# Swapping residues in an antibody Fv against an Enterococcus DUF4649 domain-containing protein

Target sequence: MLEIHYVKNGSKETAQYEDAKAFLASQYLEVPPFQDHYLVEEARLDGTVLELPEATIGGLFHFLTTQTK

Starting Fv, numbered sequentially along each chain: VH: QVQLVQSGAEVKETGESLNISCKVSGNNFTKYSISWVRQMPGNGLEWMGRIDLRKLDTNYRPSFQGHVTISADKSTSTAYLQWRSLKASDTAMYYCARSHAFYYSDGYSPGPLDIWGQGTMVTVSS VL: EIVMTQSPLTLPVTPGAPASISCRSSQSSPNEDAVIPLDWYLQKPGQSPQLLIYLIDLRQSGVPDRFSGSGSGTDFTLKISRVEAEDVGVYYCMQNTDYLDFGQGTRLEIK

Backbone model:
């Protein structure tokens, strides 16, 4: 389960996805649920906090698609 | 409905310049990147490079760097593939294809190639 | 750059029979947190390529459910549960990383 704590227009919100793939697929929609610049306060994948180099939705997307550590 | 409409077939000679185009219809042009894909006669698909439509940043496969130029014009919603000097080996079908671009501070992550143009056949005689 | 190797290169199939196409990547992902961006494309005779499957196993809008993808690590598979005449064409896998590396293609033919 991917849990995302983010800020949308100044409001703190939370979204949940079954896995990372479900989140990535949601961004391929014609009107995706998140904009790239939204701040990510914390993202947690299967209980583990992700150490994001850039704490934005775009940064989370890049993190989840980067094949090297 | 998003469509990618490419310019018509070209018959050229070695050493000539060429500019082929890919016009994107629909909304939200700046949320996407455009890739160019070559298919030589009887062969498979080769990705050549792409351009994001917000910052106009290009990314090339190294074997194509310096041989072609990829560009775009936001005001006309059009991407371009350009040669300064064609070779006989440039004879191929050229496709443009769209993907989402997901931006971060240092660049963008592309999505799959979800919409393709109809192709532009380029024939280069020596 | 990643080398994507498809098998078989030519696949003759009786109409109504299942089909399976393999794709192997020259590199595995050492990042267990990352999704492998493995896509499948179909190019029908005389047409542009079209997206079938993205992110290993997600069907693009409008793609029939007889198409399915699977795989992990370096080994990926496209399956067609019942081949129809309209499925004829060349199938490409592609790993969507820094360079979009296509496999060499698998030509599906009706026999």
């Amino acid at each position: 389960m991917l849990e995302i704590h983010y800020v949308k227009n100044g409001s703190k919100e939370t979204a949940q996805y079954e896995d990372a793939k479900a989140f990535l697929a949601s961004q391929y929609l014609e009107v995706p649920p998140f904009q790239d610049h939204y701040l990510v306060e914390e993202a947690r994948l299967d209980g583990t906090v992700l150490e994001l180099p850039e704490a934005t939705i775009g940064g989370l997307f890049h993190f989840l698609t980067t094949q090297t550590k | 409905q998003v469509q990618l409409v490419q310019s018509g077939a070209e018959v050229k000679e070695t050493g000539e310049s060429l500019n082929i185009s890919c016009k994107v219809s629909g909304n939200n042009f700046t949320k996407y990147s455009i890739s160019w894909v070559r298919q030589m006669p009887g062969n498979g698909l080769e990705w050549m490079g792409r351009i994001d439509l917000r910052k106009l940043d290009t990314n090339y496969r190294p074997s194509f760097q310096g041989h072609v130029t990829i560009s775009a014009d936001k005001s006309t919603s059009t991407a371009y593939l350009q040669w300064r000097s064609l070779k006989a080996s440039d004879t191929a079908m050229y496709y443009c294809a769209r993907s989402h671009a997901f931006y971060y501070s240092d660049g963008y992550s592309p999505g799959p190639l979800d919409i393709w143009g109809q192709g532009t056949m380029v024939t280069v005689s020596s | 750059e990643i080398v994507m190797t498809q098998s078989p290169l030519t696949l003759p199939v009786t109409p109504g029979a299942p089909a399976s196409i393999s794709c192997r990547s020259s590199q595995s992902s050492p990042n267990e947190d990352a999704v492998i961006p493995l896509d499948w494309y179909l190019q029908k005779p005389g047409q542009s390529p079209q997206l079938l499957i993205y992110l290993i196993d997600l069907r693009q809008s409008g793609v029939p459910d007889r198409f399915s993808g699977s795989g992990s690590g370096t080994d990926f598979t496209l399956k067609i549960s019942r081949v129809e005449a309209e499925d004829v064409g060349v199938y490409y896998c592609m790993q969507n990383t820094d360079y979009l590396d296509f496999g060499q293609g698998t030509r599906l033919e009706i026999k």

All structures and effects on binding here are computed, not measured, and reflect how a structure prediction model judges the interface.

## Step 1: VH G111→H, VL L55→F and VL L58→Y

The starting Fv is the first template. VH G111 in CDR-H3 grazes target Y28. In CDR-L2, VL L55 rests against target K21, L24 and Y28, and VL L58 against K21. The variant is a much poorer predicted binder.

VH H111 meets target Y28 and F61, VL F55 loses K21, and VL Y58 reaches A25 and the A22 backbone. Meanwhile, CDR-L1 loses hydrogen bonds to target T66 and Q67. The added rings may crowd the interface, though no single swap can be blamed.

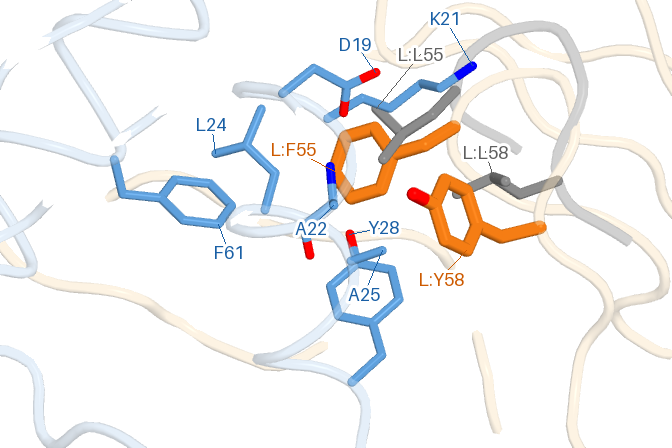
VL L55→F and L58→Y near target K21, L24, A25 and Y28, with old side chains gray, new ones orange and target residues blue. Throughout, dashed lines are the polar contacts of just the one model drawn; the discussion ignores those that don't recur across predictions.

## Step 2: VL D57→T

VL D57 in CDR-L2 forms a salt bridge with target K21. Threonine here is predicted to impair binding.

It still hydrogen-bonds to the lysine but cannot pair with its charge, which likely explains the loss. The template stays.

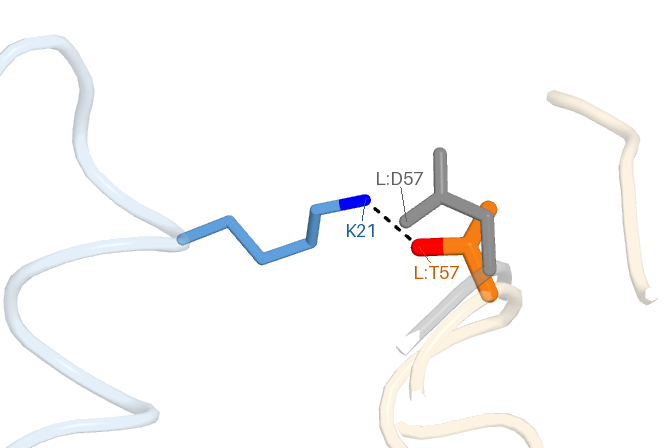
VL D57→T beside target K21.

## Step 3: VH F102→S

VH F102 in CDR-H3 lies against target Q27, Y28 and F61. The serine variant is a better predicted binder and becomes the template.

VH S102 keeps the contact with target F61 and adds a hydrogen bond to D36, while VH R98 gains a salt bridge with target E30. The phenyl ring may have been too bulky for the loop to settle well.

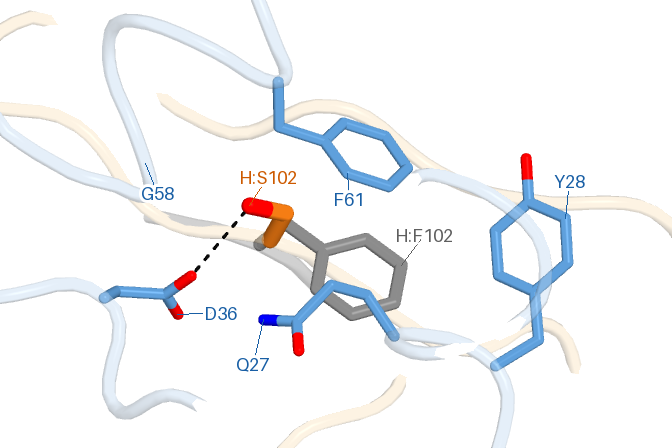
VH F102→S among target Q27, Y28, D36 and F61.

## Step 4: VH P112→T and VL D57→E

VH P112 in CDR-H3 sits against target Y28, and VL D57 pairs with target K21. Together, the swaps are predicted to impair binding severely.

VH T112 still touches target Y28 and VL E57 keeps the salt bridge, but the Fv shifts, and CDR-H3 loses hydrogen bonds to target D36 and E54. Either a loop loosened by losing proline or the longer acid could be responsible.

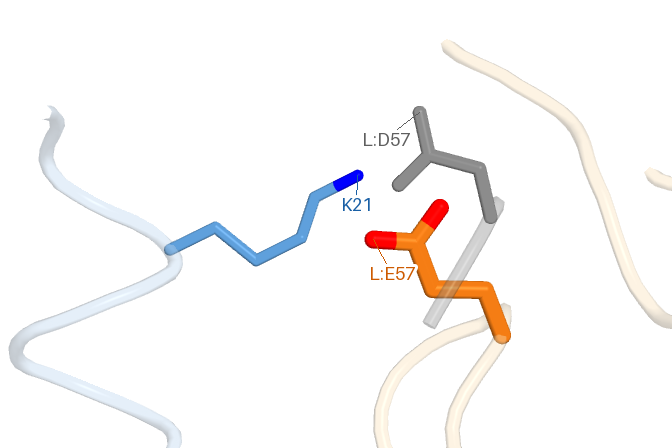
VL D57→E beside target K21.

## Step 5: VH S102→I and VH S109→D

Both serines, in CDR-H3, touch target F61. VH S102 also hydrogen-bonds to target D36, and VH S109 to target H62. The pair is predicted to improve binding, so both swaps enter the template.

VH I102 gives up the hydrogen bond and nestles against target Y28 and F61, plausibly supplying hydrophobic contact without phenylalanine's broad ring. VH D109 keeps its bond to target H62 and now also lies against that residue. Their separate contributions are unknown.

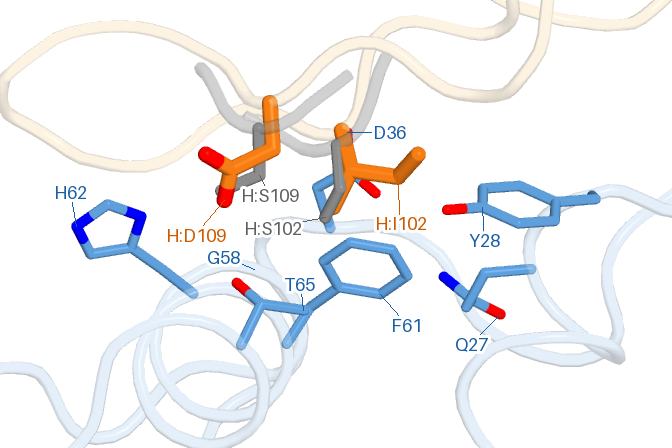
VH S102→I and S109→D near target Y28, D36, F61 and H62.

## Step 6: VH Y103→F and VL L55→K

VH Y103 in CDR-H3 touches target D36 and bonds to it through its own backbone. VL L55 lies against target K21, L24, A25 and Y28. This combination is a far poorer predicted binder.

The model cannot place the variant reliably, so its contacts are unknown. A lysine on a largely hydrophobic patch beside target K21 is chemically suspect, but this step cannot separate the swaps.

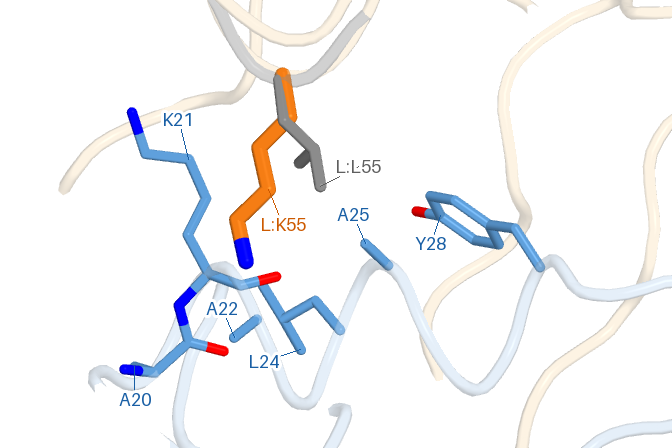
VL L55→K near target K21, L24, A25 and Y28, with the variant overlaid on the template's pose.

## Step 7: VH Y103→F

This time only VH Y103, with its backbone bond to target D36, changes. Predicted binding is essentially unchanged, and the template keeps tyrosine.

Phenylalanine makes the same contacts, so the hydroxyl appears dispensable. That points to VL L55→K as the likely cause of the loss in step 6.

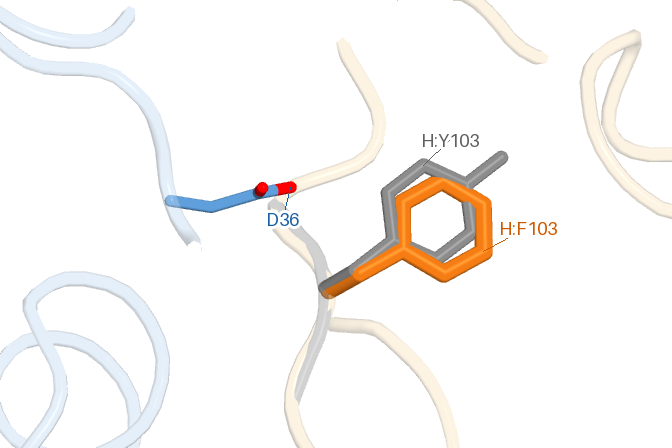
VH Y103→F beside target D36.

## Step 8: VH Y104→D

VH Y104 in CDR-H3 leans on target H62. With aspartate, the Fv is a poorer predicted binder.

The ring contact disappears, and the new carboxylate sits close to target E54. Lost packing and repulsion between like charges probably both contribute.

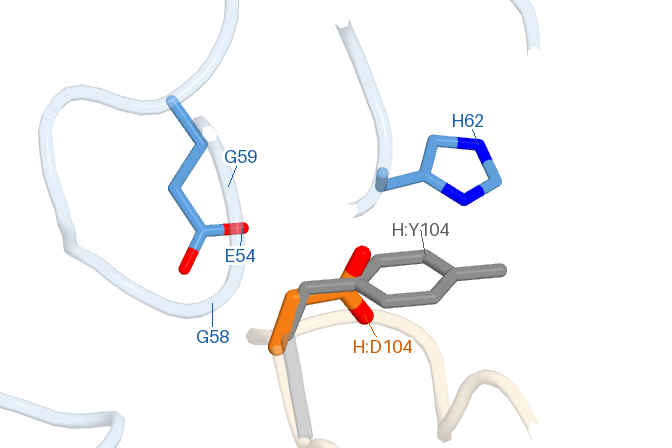
VH Y104→D near target E54 and H62.

## Step 9: VH N28→S, VH H100→R and VL P30→L

VH N28 in CDR-H1 has no lasting contact with the target. VH H100 in CDR-H3 touches target Y28 and hydrogen-bonds to the backbone of Y28 and L29. VL P30 in CDR-L1 only brushes target T68. These swaps are predicted to improve binding, and all three join the template.

VH R100 holds on to target Y28 and adds a salt bridge with E30. VL L30 bonds backbone to backbone with target Q67, and VL S29 regains its bonds to that residue. VH S28 stays clear of the target. The new charge pair and a better-seated CDR-L1 are both plausible causes, but neither is tested alone.

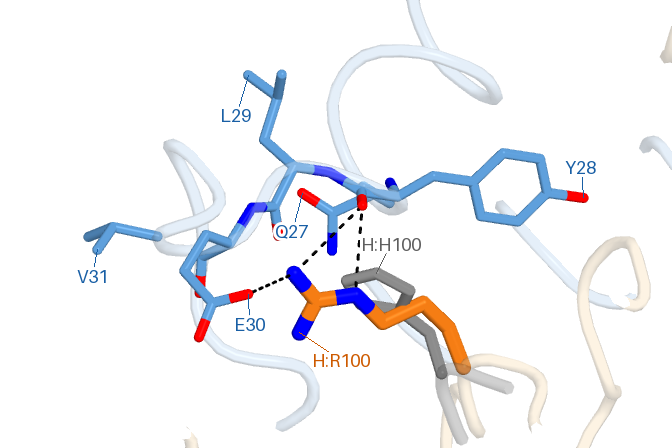
VH H100→R near target Y28, L29 and E30.

## Step 10: VH Y103→N and VL D33→E

VH Y103 bonds through its backbone to target D36, while VL D33 in CDR-L1 tucks against target L45, L50 and F63. The result is a poorer predicted binder.

VH N103 adds a side-chain bond to target D36, but VL E33 leaves its niche and only skims target L64. VH K31 also loses a salt bridge with target D36. The longer acid may not fit, although losing the aromatic ring could matter too.

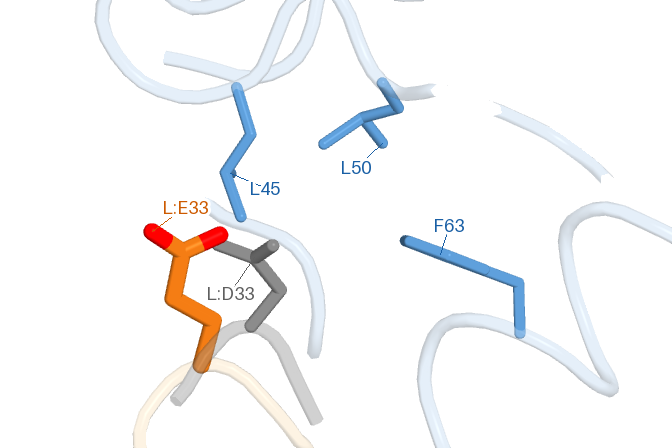
VL D33→E near target L45, L50 and F63.

## Step 11: VL L30→G and VL D57→S

VL L30 shares a backbone hydrogen bond with target Q67, and VL D57 pairs with target K21. Changing both is predicted to impair binding.

VL G30 loses steady contact, perhaps because glycine loosens the loop. VL S57 offers target K21 only an uncharged hydrogen bond, as threonine did in step 2. Either change could account for the decline.

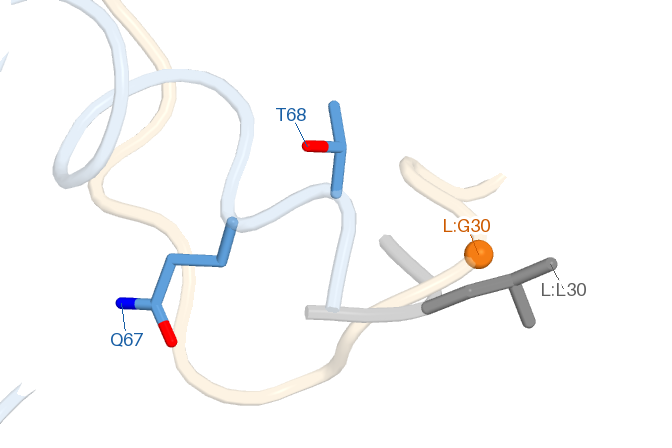
VL L30→G near target Q67 and T68.

## Step 12: VL D57→Y

The template still has the salt bridge from VL D57 to target K21. Tyrosine makes the Fv a much poorer predicted binder.

The ring merely rests on the lysine, the Fv moves on the target, and VL S29 loses hold of target Q67. Lost charge and added bulk probably combine to unseat VL.

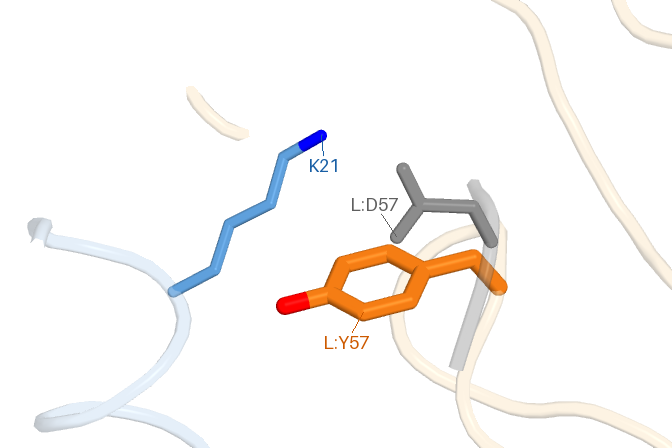
VL D57→Y beside target K21.

## Step 13: VH G111→D

VH G111 makes only glancing contact with target Y28. This swap is predicted to impair binding sharply.

The backbone of VH D111 bonds to target Y28, but VH R100 loses its bond to the Y28 backbone and its salt bridge with E30. Together with the histidine variant in step 1, this suggests that the loop has little room for a side chain here.

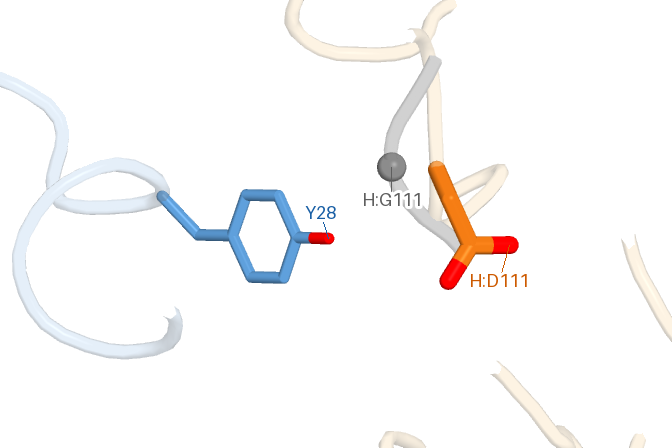
VH G111→D beside target Y28.

## Step 14: VH D109→Q, VL N31→T and VL V35→E

VH D109 contacts target F61 and H62. In CDR-L1, VL N31 hydrogen-bonds to the backbone of target F63, T66 and Q67. VL V35 sits against target A20, K21 and L24, and its backbone bonds to L64 and Q67. The variant is a far poorer predicted binder.

VH Q109 keeps the bond to target H62 but packs less. VL T31 loses the bonds to target F63 and T66. VL E35 loses the bond to target Q67 and brings a charge onto a largely nonpolar helical surface. Disruption of CDR-L1 is a likely cause, though no swap is isolated.

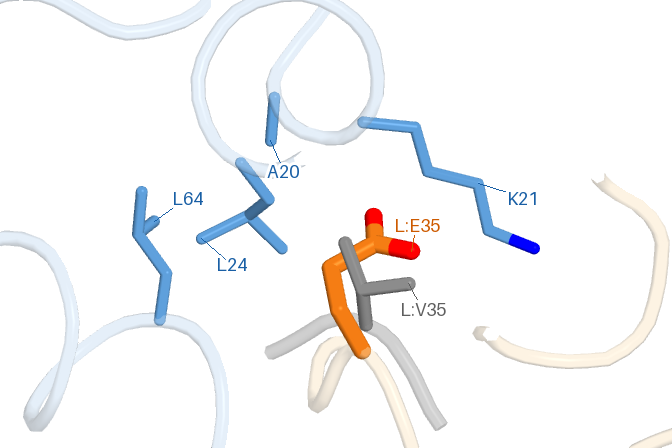
VL V35→E among target A20, K21, L24 and L64.

## Step 15: VH P112→A and VL P37→N

VH P112 rests on target Y28, and VL P37 in CDR-L1 lightly touches target Q67. Replacing both is predicted to impair binding greatly.

VH A112 no longer holds contact, VL N37 just grazes target Y28, and the salt bridges to target E30 and D36 disappear. Either proline may be needed to shape its loop.

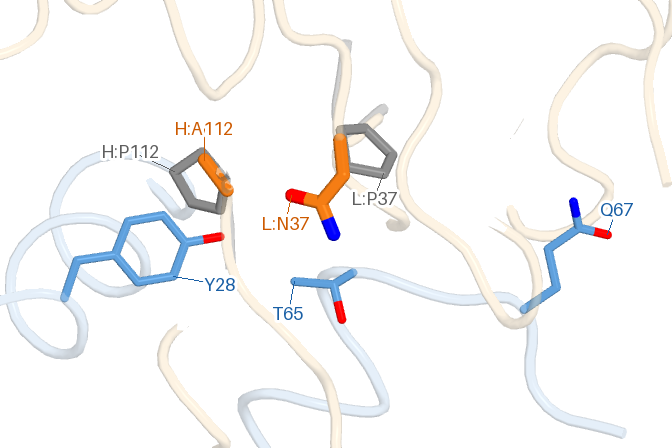
VH P112→A and VL P37→N near target Y28, T65 and Q67.

## The final template

The best design is the template from step 9, carrying VH N28→S, H100→R, F102→I and S109→D, plus VL P30→L. It is a far better predicted binder than the starting Fv, and its interface is modelled with confidence.

Final sequence: VH: QVQLVQSGAEVKETGESLNISCKVSGNSFTKYSISWVRQMPGNGLEWMGRIDLRKLDTNYRPSFQGHVTISADKSTSTAYLQWRSLKASDTAMYYCARSRAIYYSDGYDPGPLDIWGQGTMVTVSS VL: EIVMTQSPLTLPVTPGAPASISCRSSQSSLNEDAVIPLDWYLQKPGQSPQLLIYLIDLRQSGVPDRFSGSGSGTDFTLKISRVEAEDVGVYYCMQNTDYLDFGQGTRLEIK

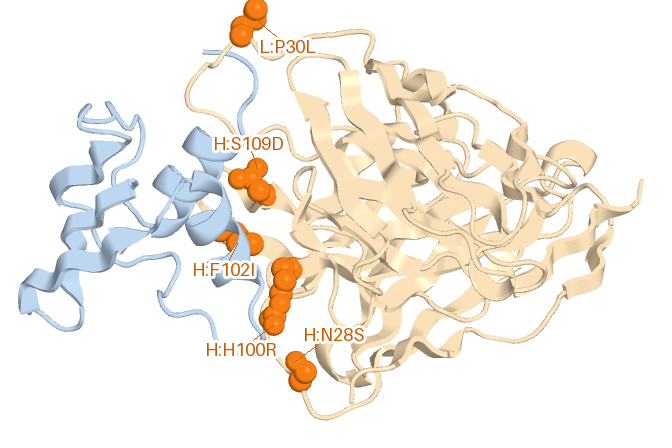
The final complex, with the target pale blue, the Fv pale orange and the side chains that differ from the start as orange spheres.

## What this target wants

The predictions favor compact hydrophobic contact at target Y28 and F61, supplied by VH I102, with VH P112 and VL L55 also against Y28. At target H62, they favor the ring of VH Y104 and a hydrogen-bonding partner such as VH D109. VH 103 accepts either tyrosine or phenylalanine.

Around this core, the favored design pairs opposite charges: VL D57 with target K21, VH R100 with E30, VH K31 with D36, and VL E32 with K69. The evidence is strongest for VL D57, where every variant carrying a replacement is a poorer predicted binder. CDR-L1 grips target F63 through Q67 with hydrogen bonds from VL S29, L30, N31 and V35, while the short VL D33 fits against target L45, L50 and F63.

The predictions argue against a side chain at VH G111, an acid at VH 104 near target E54, and lysine at VL 55. Less certainly, because those swaps come in groups, they discourage replacing VH P112 or VL P37, adding rings to CDR-L2, and putting a charge at VL 35. Keeping the existing loop contacts intact appears to matter more than gaining a new one nearby.